# An antibody Fv against an archaeal amidotransferase domain

Our target is the Asn/Gln amidotransferase domain-containing protein from ANME-1 cluster archaeon GoMg4.

Target sequence: MLLSASTRLHPQAIATVITENEAAVEDYQAGKKEALNFLGGQVMKHTRGRAEPKVVRTMLEERMRK

Starting Fv, with heavy (H:) and light (L:) chains each numbered sequentially: VH: QVQLQESGPGLVQPSQSLSITCTVSGFSLRSINIHWVRQSPGKGLEWLGVIFNFGSTAYNAAFISRLSISKDNSKSQVFFKMNSLQTNDTAIYFCVRPGDGSTALAYWGQGTLVTVSA VL: DVLMTQTPLSLPVSLGDQASISCRSSQTLVGTNGTTYLEWYLQKPGQSPKLLIYKVSNLESGVPDRFSGSGSGTDFTLKISRVEAADLGVYYCFQTLGQPKTFGGGTKLEIK

Folding the sequences together gives this model.
Amino acid sequence: MLLSASTRLHPQAIATVITENEAAVEDYQAGKKEALNFLGGQVMKHTRGRAEPKVVRTMLEERMRK
Amino acid sequence: QVQLQESGPGLVQPSQSLSITCTVSGFSLRSINIHWVRQSPGKGLEWLGVIFNFGSTAYNAAFISRLSISKDNSKSQVFFKMNSLQTNDTAIYFCVRPGDGSTALAYWGQGTLVTVSA
Amino acid sequence: DVLMTQTPLSLPVSLGDQASISCRSSQTLVGTNGTTYLEWYLQKPGQSPKLLIYKVSNLESGVPDRFSGSGSGTDFTLKISRVEAADLGVYYCFQTLGQPKTFGGGTKLEIK
């Protein structure tokens, strides 16, 4: 159960993308919505396309929420 | 008015840990990222890492094994801890925040000198 | 790491001269959104660095318009049209696209 949820949600890939793409995170925080699409694309690359795009977007938004 | 002020130990012995507190005012740590930069004779200015307003961190890979940045939003304090100091870690350490509407490092603390000496 | 190379190391001038400082990066600083992540800072003796220019050519608030930045890709220039005593110090370029963010080695602007 935990391994299946962890694999599907890809929390390590999201954390890695945030730390590797600080400029895009900062652009997102400054209101550049296209930066979220870029970050999502990086997560898809890290997961070799296995992640679900809507889940990735939601997790990125949640992770970067105050 | 935006202010950042570092408070550190001054003198540290080799192999010991460094702890610096950055106290901020004039803005909320809930809204603003805080960066750490140091300046040394040997390597000049070095970016060390950032703590995002949402609490996650990103570190310069050269320091990631021994560096930890944390904060307490309610106290307006950011904490910098670096382990296993050596003499080449002697530097002025700065906490820094971005400007309004930009990501550039507009506001710098005055810096705190840390000397690593036996 | 993105290497930032500044030239010259030292730039002696007379007050009123034009000054030009070069910064080159080992990788492009143009992000996928088309933004170029290059900044300039001045550090006067005994002071913290002060932001002058961000995103290549945008002057920070309060910076005089005798400062200008230009360049693209990997090659950048800071110009001062008429050097004043307040401009003396060490200039640093800084890139924020690559991780880690990295500074150039500095260019000291000083009187002949």
């Amino acid at each position: 159960m935990l391994l299946s949820a962890s694999t599907r949600l890809h929390p390590q890939a999201i954390a890695t993308v945030i730390t590797e793409n600080e400029a895009a995170v900062e652009d997102y925080q400054a209101g550049k919505k296209e930066a979220l699409n870029f970050l999502g694309g990086q997560v898809m690359k890290h997961t070799r396309g296995r992640a679900e795009p809507k889940v990735v977007r939601t997790m990125l938004e949640e992770r970067m929420r105050k | 008015q935006v202010q950042l002020q570092e408070s550190g130990p001054g003198l540290v012995q080799p192999s010991q840990s460094l702890s610096i507190t950055c106290t901020v005012s004039g803005f909320s740590l809930r809204s603003i990222n805080i960066h750490w930069v140091r300046q040394s004779p040997g390597k000049g200015l070095e970016w060390l890492g950032v703590i995002f307003n949402f609490g996650s961190t990103a570190y310069n890979a050269a320091f990631i094994s021994r560096l930890s940045i944390s904060k307490d939003n309610s106290k307006s304090q950011v904490f910098f801890k670096m382990n296993s100091l050596q003499t080449n870690d002697t530097a002025i350490y700065f906490c820094v925040r971005p400007g309004d509407g930009s990501t550039a490092l507009a506001y710098w603390g005055q810096g705190t000198l840390v000397t690593v000496s036996a | 790491d993105v290497l930032m190379t500044q030239t010259p190391l030292s730039l002696p001038v007379s007050l009123g001269d034009q000054a030009s400082i070069s910064c080159r990066s080992s990788q492009t600083l143009v992000g996928t959104n088309g933004t170029t992540y290059l900044e300039w800072y001045l550090q006067k003796p005994g002071q913290s660095p002060k932001l002058l220019i961000y995103k290549v050519s945008n002057l920070e608030s309060g910076v005089p318009d005798r400062f200008s930045g230009s360049g693209s890709g990997t090659d950048f220039t800071l110009k001062i049209s008429r050097v004043e005593a307040a401009d003396l110090g060490v200039y640093y370029c800084f890139q924020t696209l690559g991780q880690p963010k990295t500074f150039g080695g500095g260019t000291k602007l000083e009187i002949k």

Every structure and binding outcome here is computed, not measured.

## The heavy-chain loops

We begin with H:T103D, which is predicted to be affinity-reducing. In the starting design, H:Thr103 of CDR-H3 rests against the target's Glu26 (target residues carry no prefix). With aspartate there, the complex cannot be modelled reliably. A likely reason is repulsion, since the new carboxylate would sit near both Glu26 and Asp27. The starting design remains the current lead.

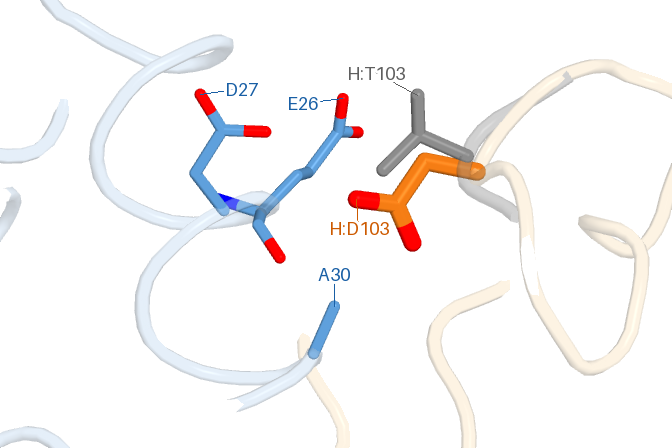
H:T103D is overlaid on the earlier design's pose near Glu26, Asp27 and Ala30, with the old side chain gray, the new one orange and target residues blue. Throughout, dashed lines are the polar contacts of just the one model drawn; only those that persist from model to model count as bonds in the text.

Next we modify the binder through H:F54I/H:T103H, and its predicted affinity falls. H:Phe54 in CDR-H2 had been lying against Val25 and Met64, and H:Thr103 against Glu26. This variant has no dependable pose either. Isoleucine may cover that hydrophobic patch less well than a flat ring, but we cannot separate the two swaps.

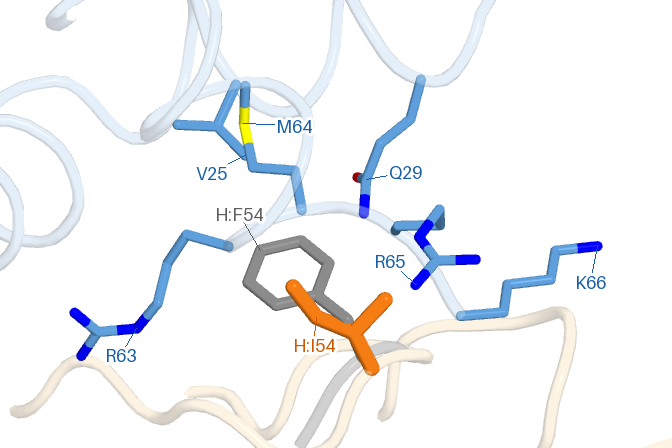
H:F54I is overlaid on the earlier design's pose near Val25, Gln29, Arg63 and Met64.

With H:G99S, predicted affinity holds about steady. Neither glycine nor serine at this CDR-H3 position makes lasting contact with the target, so the added hydroxyl seems to have nothing to engage. We keep the glycine.

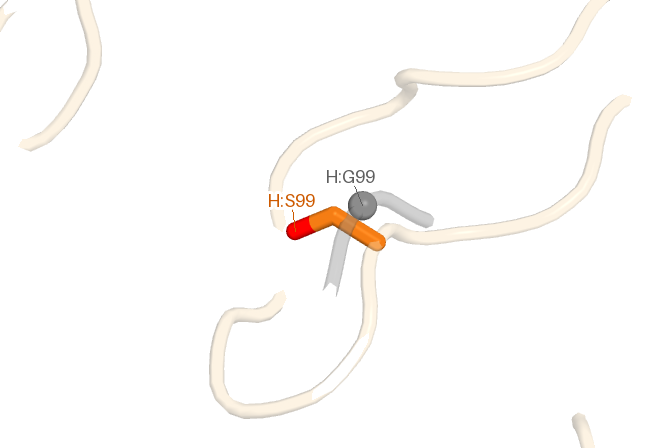
H:G99S is shown with no target residue close enough to draw.

Within CDR-H1, H:S31F/H:N33I decreases the binder's expected affinity. H:Ser31 only grazed Lys66, but H:Asn33 was hydrogen-bonded to Gln29, and an isoleucine side chain cannot make that bond. The variant's placement is too uncertain to read new contacts from, and the bulky phenylalanine could share the blame.

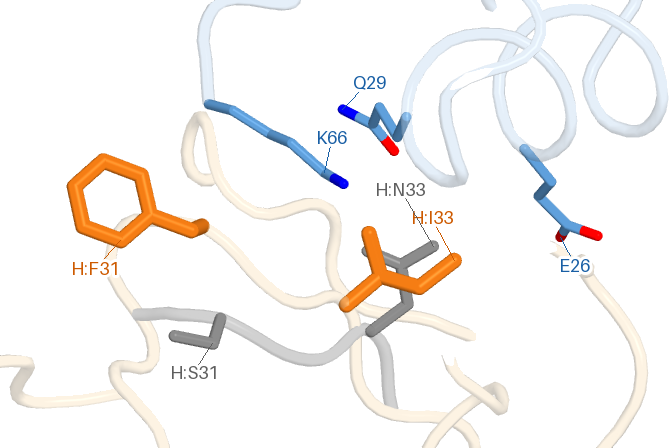
H:S31F and H:N33I are shown with Glu26, Gln29 and Lys66.

## Along CDR-H2

Now take H:S56L, which the prediction classes as affinity-enhancing. H:Ser56 made a hydrogen bond to Arg63. Leucine gives that up and nestles against Ala15, Ile18 and Arg63 instead. An arginine has a long hydrocarbon stem, so these residues can offer a largely nonpolar surface, and covering it appears to be worth more than the bond. This variant becomes the current lead.

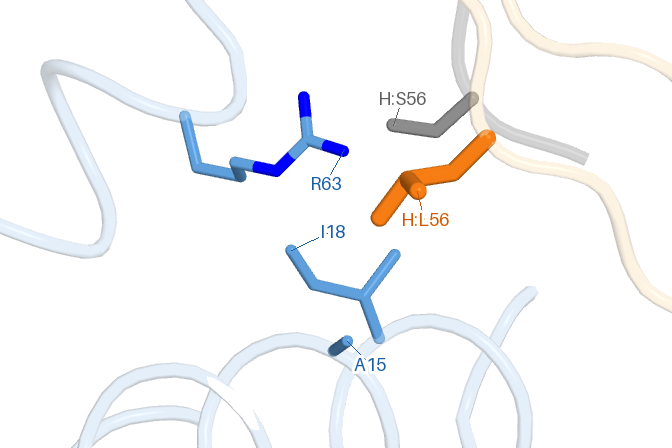
H:S56L is shown with Ala15, Ile18 and Arg63.

When we introduce H:N53E, modelled affinity falls. H:Asn53 was hydrogen-bonded to Gln29, whereas the glutamate forms a salt bridge with Lys66. Elsewhere, H:Ala58 gains contact with Glu22 while L:Lys101 stops leaning on it. Lys66 ends the target sequence and is probably mobile, so pairing with it may be poor compensation for losing a partner held in a helix.

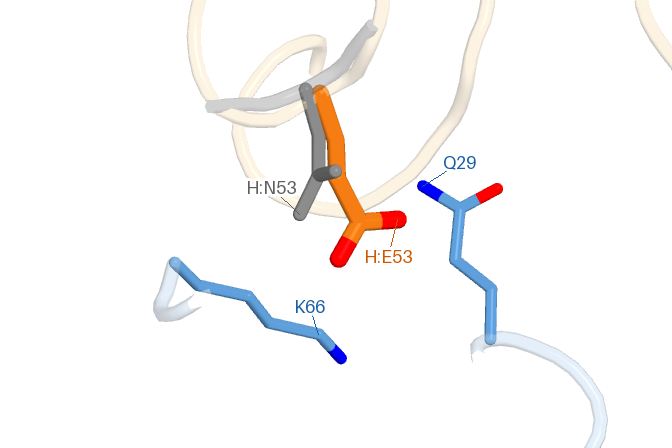
H:N53E is shown with Gln29 and Lys66.

## The light chain and the heavy-chain contacts across from it

As a result of L:N33T/L:G98S, predicted affinity increases. In CDR-L1, L:Asn33 was hydrogen-bonded to Asp27; threonine bonds to Lys32 instead and sits against Lys32 and Glu34. Position 98 in CDR-L3 has no persistent target contact before or after. Meanwhile, H:Asn33 gains a bond to Glu26, and H:Trp47 and H:Ala58 meet Glu22, suggesting that the whole Fv settles a little differently. Neither swap is tested alone, and both go into the current lead.

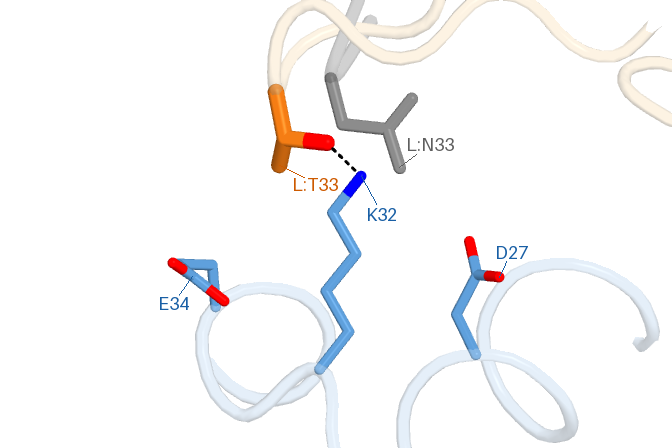
L:N33T is shown with Asp27, Lys32 and Glu34.

The pair H:L56T/H:P98R sharply decreases the binder's computed affinity. Threonine restores the hydrogen bond to Arg63 but abandons leucine's contacts with Ala15, Ile18 and Thr19. In CDR-H3, H:Pro98 only brushed Glu26, and the arginine replacing it brings positive charge near Lys66. The bonds from H:Asn33 to Glu26 and from L:Gln99 to the Glu22 backbone also disappear. Lost nonpolar cover, repulsion and a loop missing its proline could each contribute.

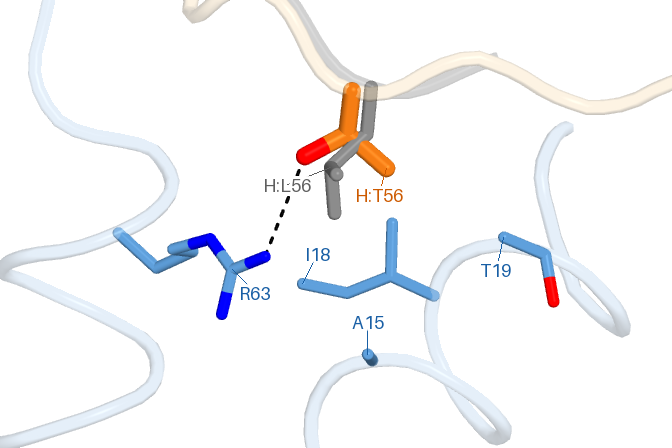
H:L56T is shown with Ala15, Ile18, Thr19 and Arg63.

Our next variant, H:N33H/L:T33Y, comes out as affinity-reducing in the prediction. Histidine keeps H:Asn33's bond to Glu26 but drops the one to Gln29. Tyrosine spreads across Asp27, Lys32, Glu34, Ala35 and Phe38, bonding to Asp27 where threonine bonded to Lys32. L:Lys55 gains a salt bridge with Asp27, while L:Thr35 loses its bond to Lys32 and L:Gln99 its bond to the Glu22 backbone. The wider footprint apparently does not make up for the lost bonds.

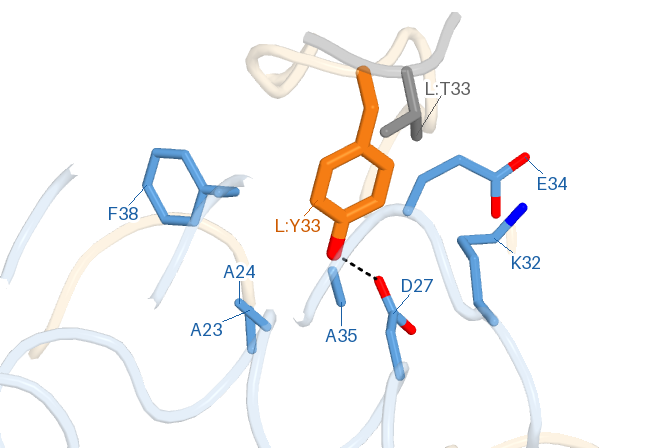
L:T33Y is shown with Asp27, Lys32, Glu34, Ala35 and Phe38.

Through H:L56F we alter the binder again, and its expected affinity drops. Phenylalanine still reaches Ala15, Ile18 and Arg63, but not Thr19. Its neighbour H:Phe52 loses touch with Ile18, and H:Asn33 loses its bond to Glu26. I would infer that this site is sensitive to shape as well as hydrophobicity, with the larger ring getting in its neighbour's way. Leucine stays.

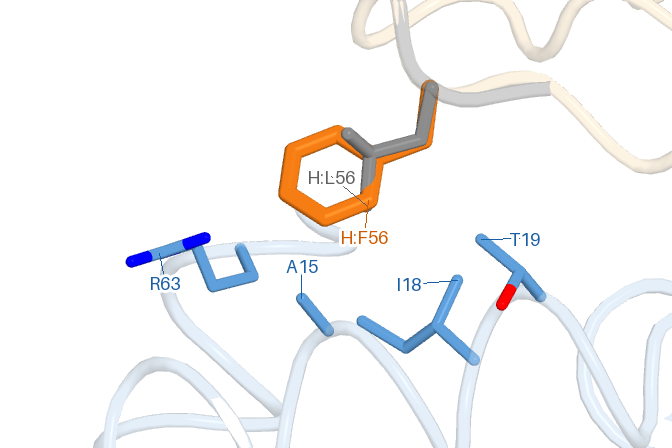
H:L56F is shown with Ala15, Ile18, Thr19 and Arg63.

## CDR-H3 and the acidic helix

As a result of H:T103R, computed affinity rises. Threonine simply rested against Glu26. Arginine stretches along Ala23, Glu26 and Asp27, forms a salt bridge with Asp27 and hydrogen-bonds to the backbone of Ala23, although H:Asn33 lets go of Glu26. Recall that aspartate here lowered predicted affinity: both results fit an acidic surface that welcomes a long, positive side chain. This is now the current lead.

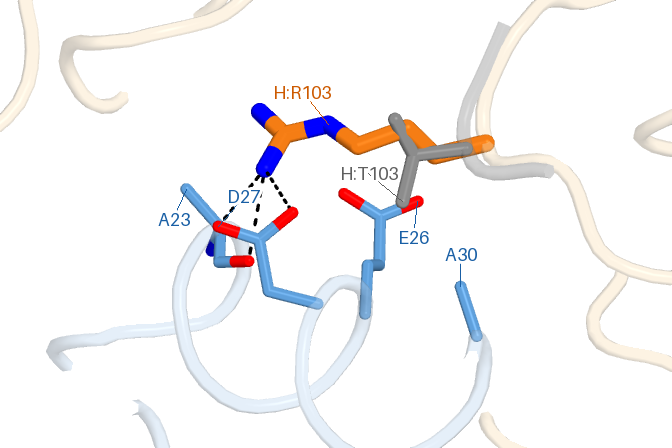
H:T103R is shown with Ala23, Glu26, Asp27 and Ala30.

In the same loop, H:G101R/H:R103K decreases the binder's predicted affinity. H:Gly101 lightly touched Ala30, and arginine there finds no stable partner. Lysine at 103 keeps the charge but only contacts Ala30, giving up both the salt bridge and the backbone bond. Arginine's forked, hydrogen-bonding tip may matter at 103, though replacing the glycine could also have reshaped the loop.

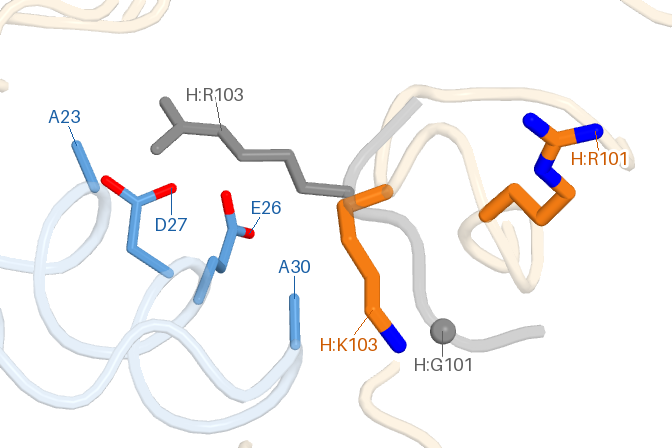
H:G101R and H:R103K are shown with Ala23, Glu26, Asp27 and Ala30.

## CDR-H2 and CDR-L1

The variant H:N53E/L:T32S is predicted to be strongly affinity-reducing. H:Asn53's bond to Gln29 goes, and this time the glutamate merely skims Gln29 and Lys66. L:Ser32 reaches Phe38, where threonine had no regular contact in the current lead, but H:Trp47 and L:Gln99 stop pressing against Glu22. The direction agrees with H:N53E alone. Because the lead has changed since then, we cannot pin the larger drop on the serine.

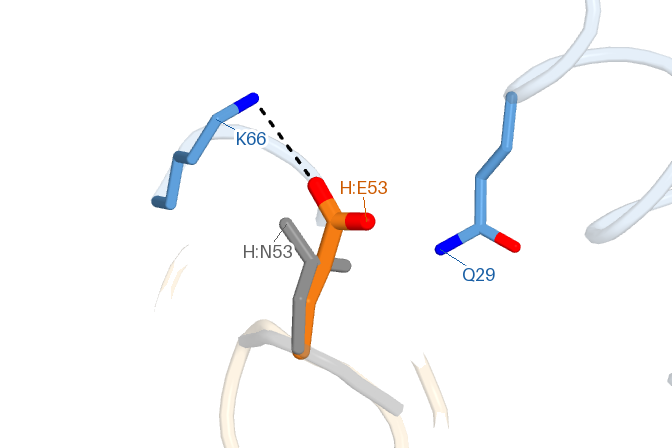
H:N53E is shown in this double variant with Gln29 and Lys66.

When the binder carries H:V50Y/L:T33V, its modelled affinity falls steeply. H:Val50 in CDR-H2 was just in reach of Glu22; tyrosine presses against Glu22 and Glu26 and hydrogen-bonds to Glu26. However, H:His35 loses its own bond to Glu26, H:Trp47 leaves Glu22 and H:Leu56 leaves Arg63. In CDR-L1, valine still touches Lys32 but lacks threonine's hydrogen bond and its contact with Glu34. Either swap could be costly.

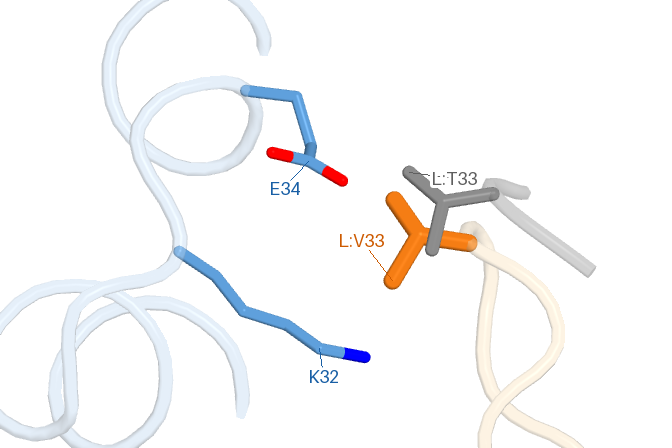
L:T33V is shown with Lys32 and Glu34.

With H:T57L/L:Y37V, expected affinity decreases greatly. H:Thr57 had only a glancing contact with Thr19, whereas L:Tyr37 lay against Asp27 and hydrogen-bonded to both Asp27 and Lys32. No trustworthy pose emerges for the variant. Valine has neither tyrosine's reach nor its hydroxyl, which makes that swap the likelier cause, but the pair does not prove it.

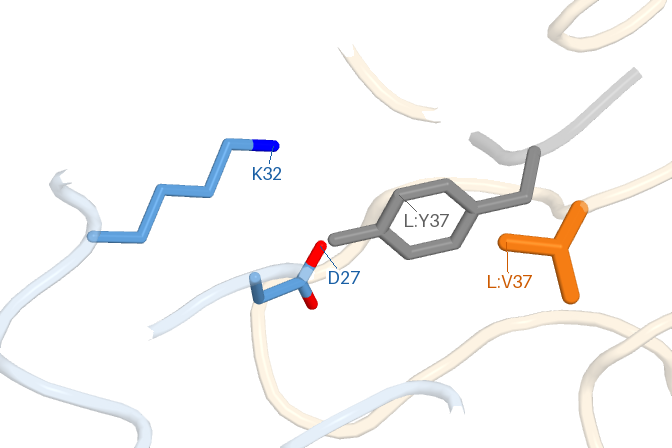
L:Y37V is shown with Asp27 and Lys32.

On its own, H:V50Y greatly decreases the binder's predicted affinity, so it does not need the light-chain swap to do harm. Tyrosine again replaces valine's faint touch on Glu22 with close contact to Glu22 and Glu26, including a bond to Glu26. Again H:His35 loses Glu26 and H:Trp47 loses Glu22, and here H:Phe52 also loses Ile18. The ring seems to make its contacts by crowding out existing ones.

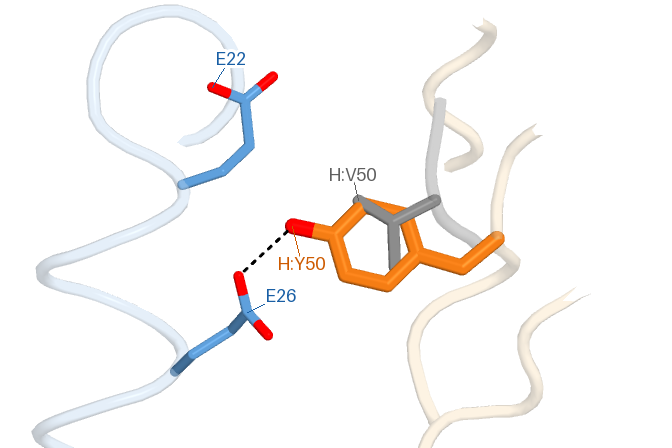
H:V50Y is shown with Glu22 and Glu26.

For H:N53R/H:F54I, the computed verdict is strongly affinity-reducing. In the current lead, H:Asn53 bonds to Gln29 and H:Phe54 covers Ile18, Val25, Arg63 and Met64. With both replaced, the binder's position becomes uncertain. Arginine may be unwelcome near the target's basic tail, and both variants containing H:F54I have lacked a reliable pose, though neither isolates that swap.

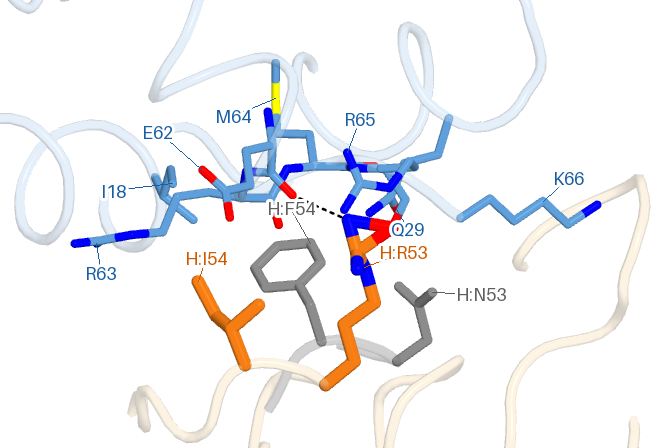
H:N53R and H:F54I are shown with Ile18, Gln29, Arg63, Met64 and Lys66.

We modify the binder through H:N53G, and its predicted affinity falls a long way. Glycine cannot keep the bond to Gln29 and makes no lasting contact of its own. Farther off, H:Arg103 slips from Ala23 and Glu26, and H:Ala58 from Glu22, while L:Thr32 and L:Tyr37 pick up Phe38 and Ala23. Glycine adds neither bulk nor charge, so the loss points to the asparagine itself, although extra loop flexibility may contribute.

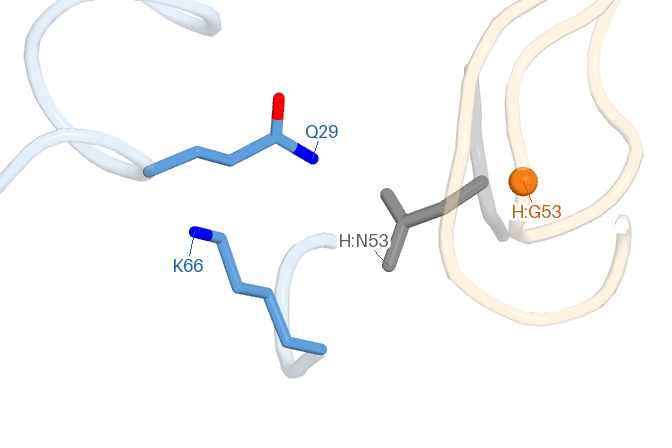
H:N53G is shown with Gln29 and Lys66.

## What this target wants from a binder

The best design overall combines H:S56L/H:T103R/L:N33T/L:G98S. It is predicted to bind far better than the starting Fv, and its modelled interface is moderately confident.

Final sequence: VH: QVQLQESGPGLVQPSQSLSITCTVSGFSLRSINIHWVRQSPGKGLEWLGVIFNFGLTAYNAAFISRLSISKDNSKSQVFFKMNSLQTNDTAIYFCVRPGDGSRALAYWGQGTLVTVSA VL: DVLMTQTPLSLPVSLGDQASISCRSSQTLVGTTGTTYLEWYLQKPGQSPKLLIYKVSNLESGVPDRFSGSGSGTDFTLKISRVEAADLGVYYCFQTLSQPKTFGGGTKLEIK

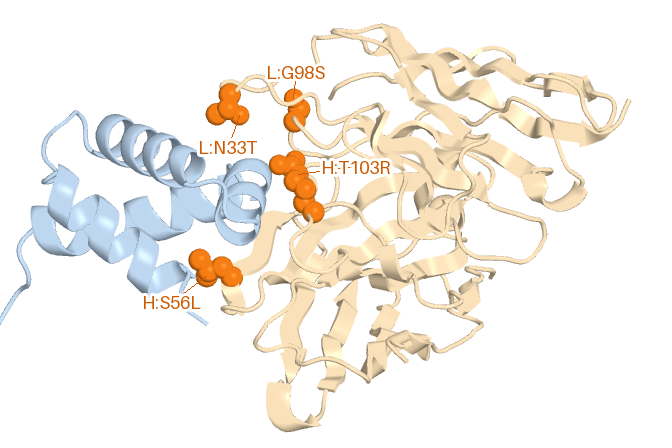
The whole final complex is shown with the target pale blue, the binder pale orange and the side chains that differ from the start as orange spheres.

The predictions favor nonpolar side chains of the right shape over Ala15, Ile18, Val25, Arg63 and Met64. H:Phe52 and H:Phe54 supply aromatic rings, while position H:56 does better with leucine than with serine or phenylalanine.

Along the acidic helix, they favor positive charge and hydrogen-bond donors. H:Arg103 pairs with Asp27, L:Lys101 pairs with Glu22 and Glu26, and H:His35 bonds to Glu26. H:Trp47, H:Ala58 and L:Gln99 gather around Glu22, where a small residue at H:50 seems to leave them room.

At Gln29, they favor neutral amides: H:Asn33 and especially H:Asn53, since every variant replacing it has lower predicted affinity. Around Lys32, the favored design uses the hydroxyl-bearing L:Thr33, L:Thr35 and L:Tyr37, though the evidence here comes only from paired swaps and modelled contacts.

Finally, the predictions argue against an acid at H:103, a bulky ring at H:50 or H:56, and trading the Gln29 bond for a salt bridge to Lys66. When a swap gains a contact on this target, check what its neighbours have to give up.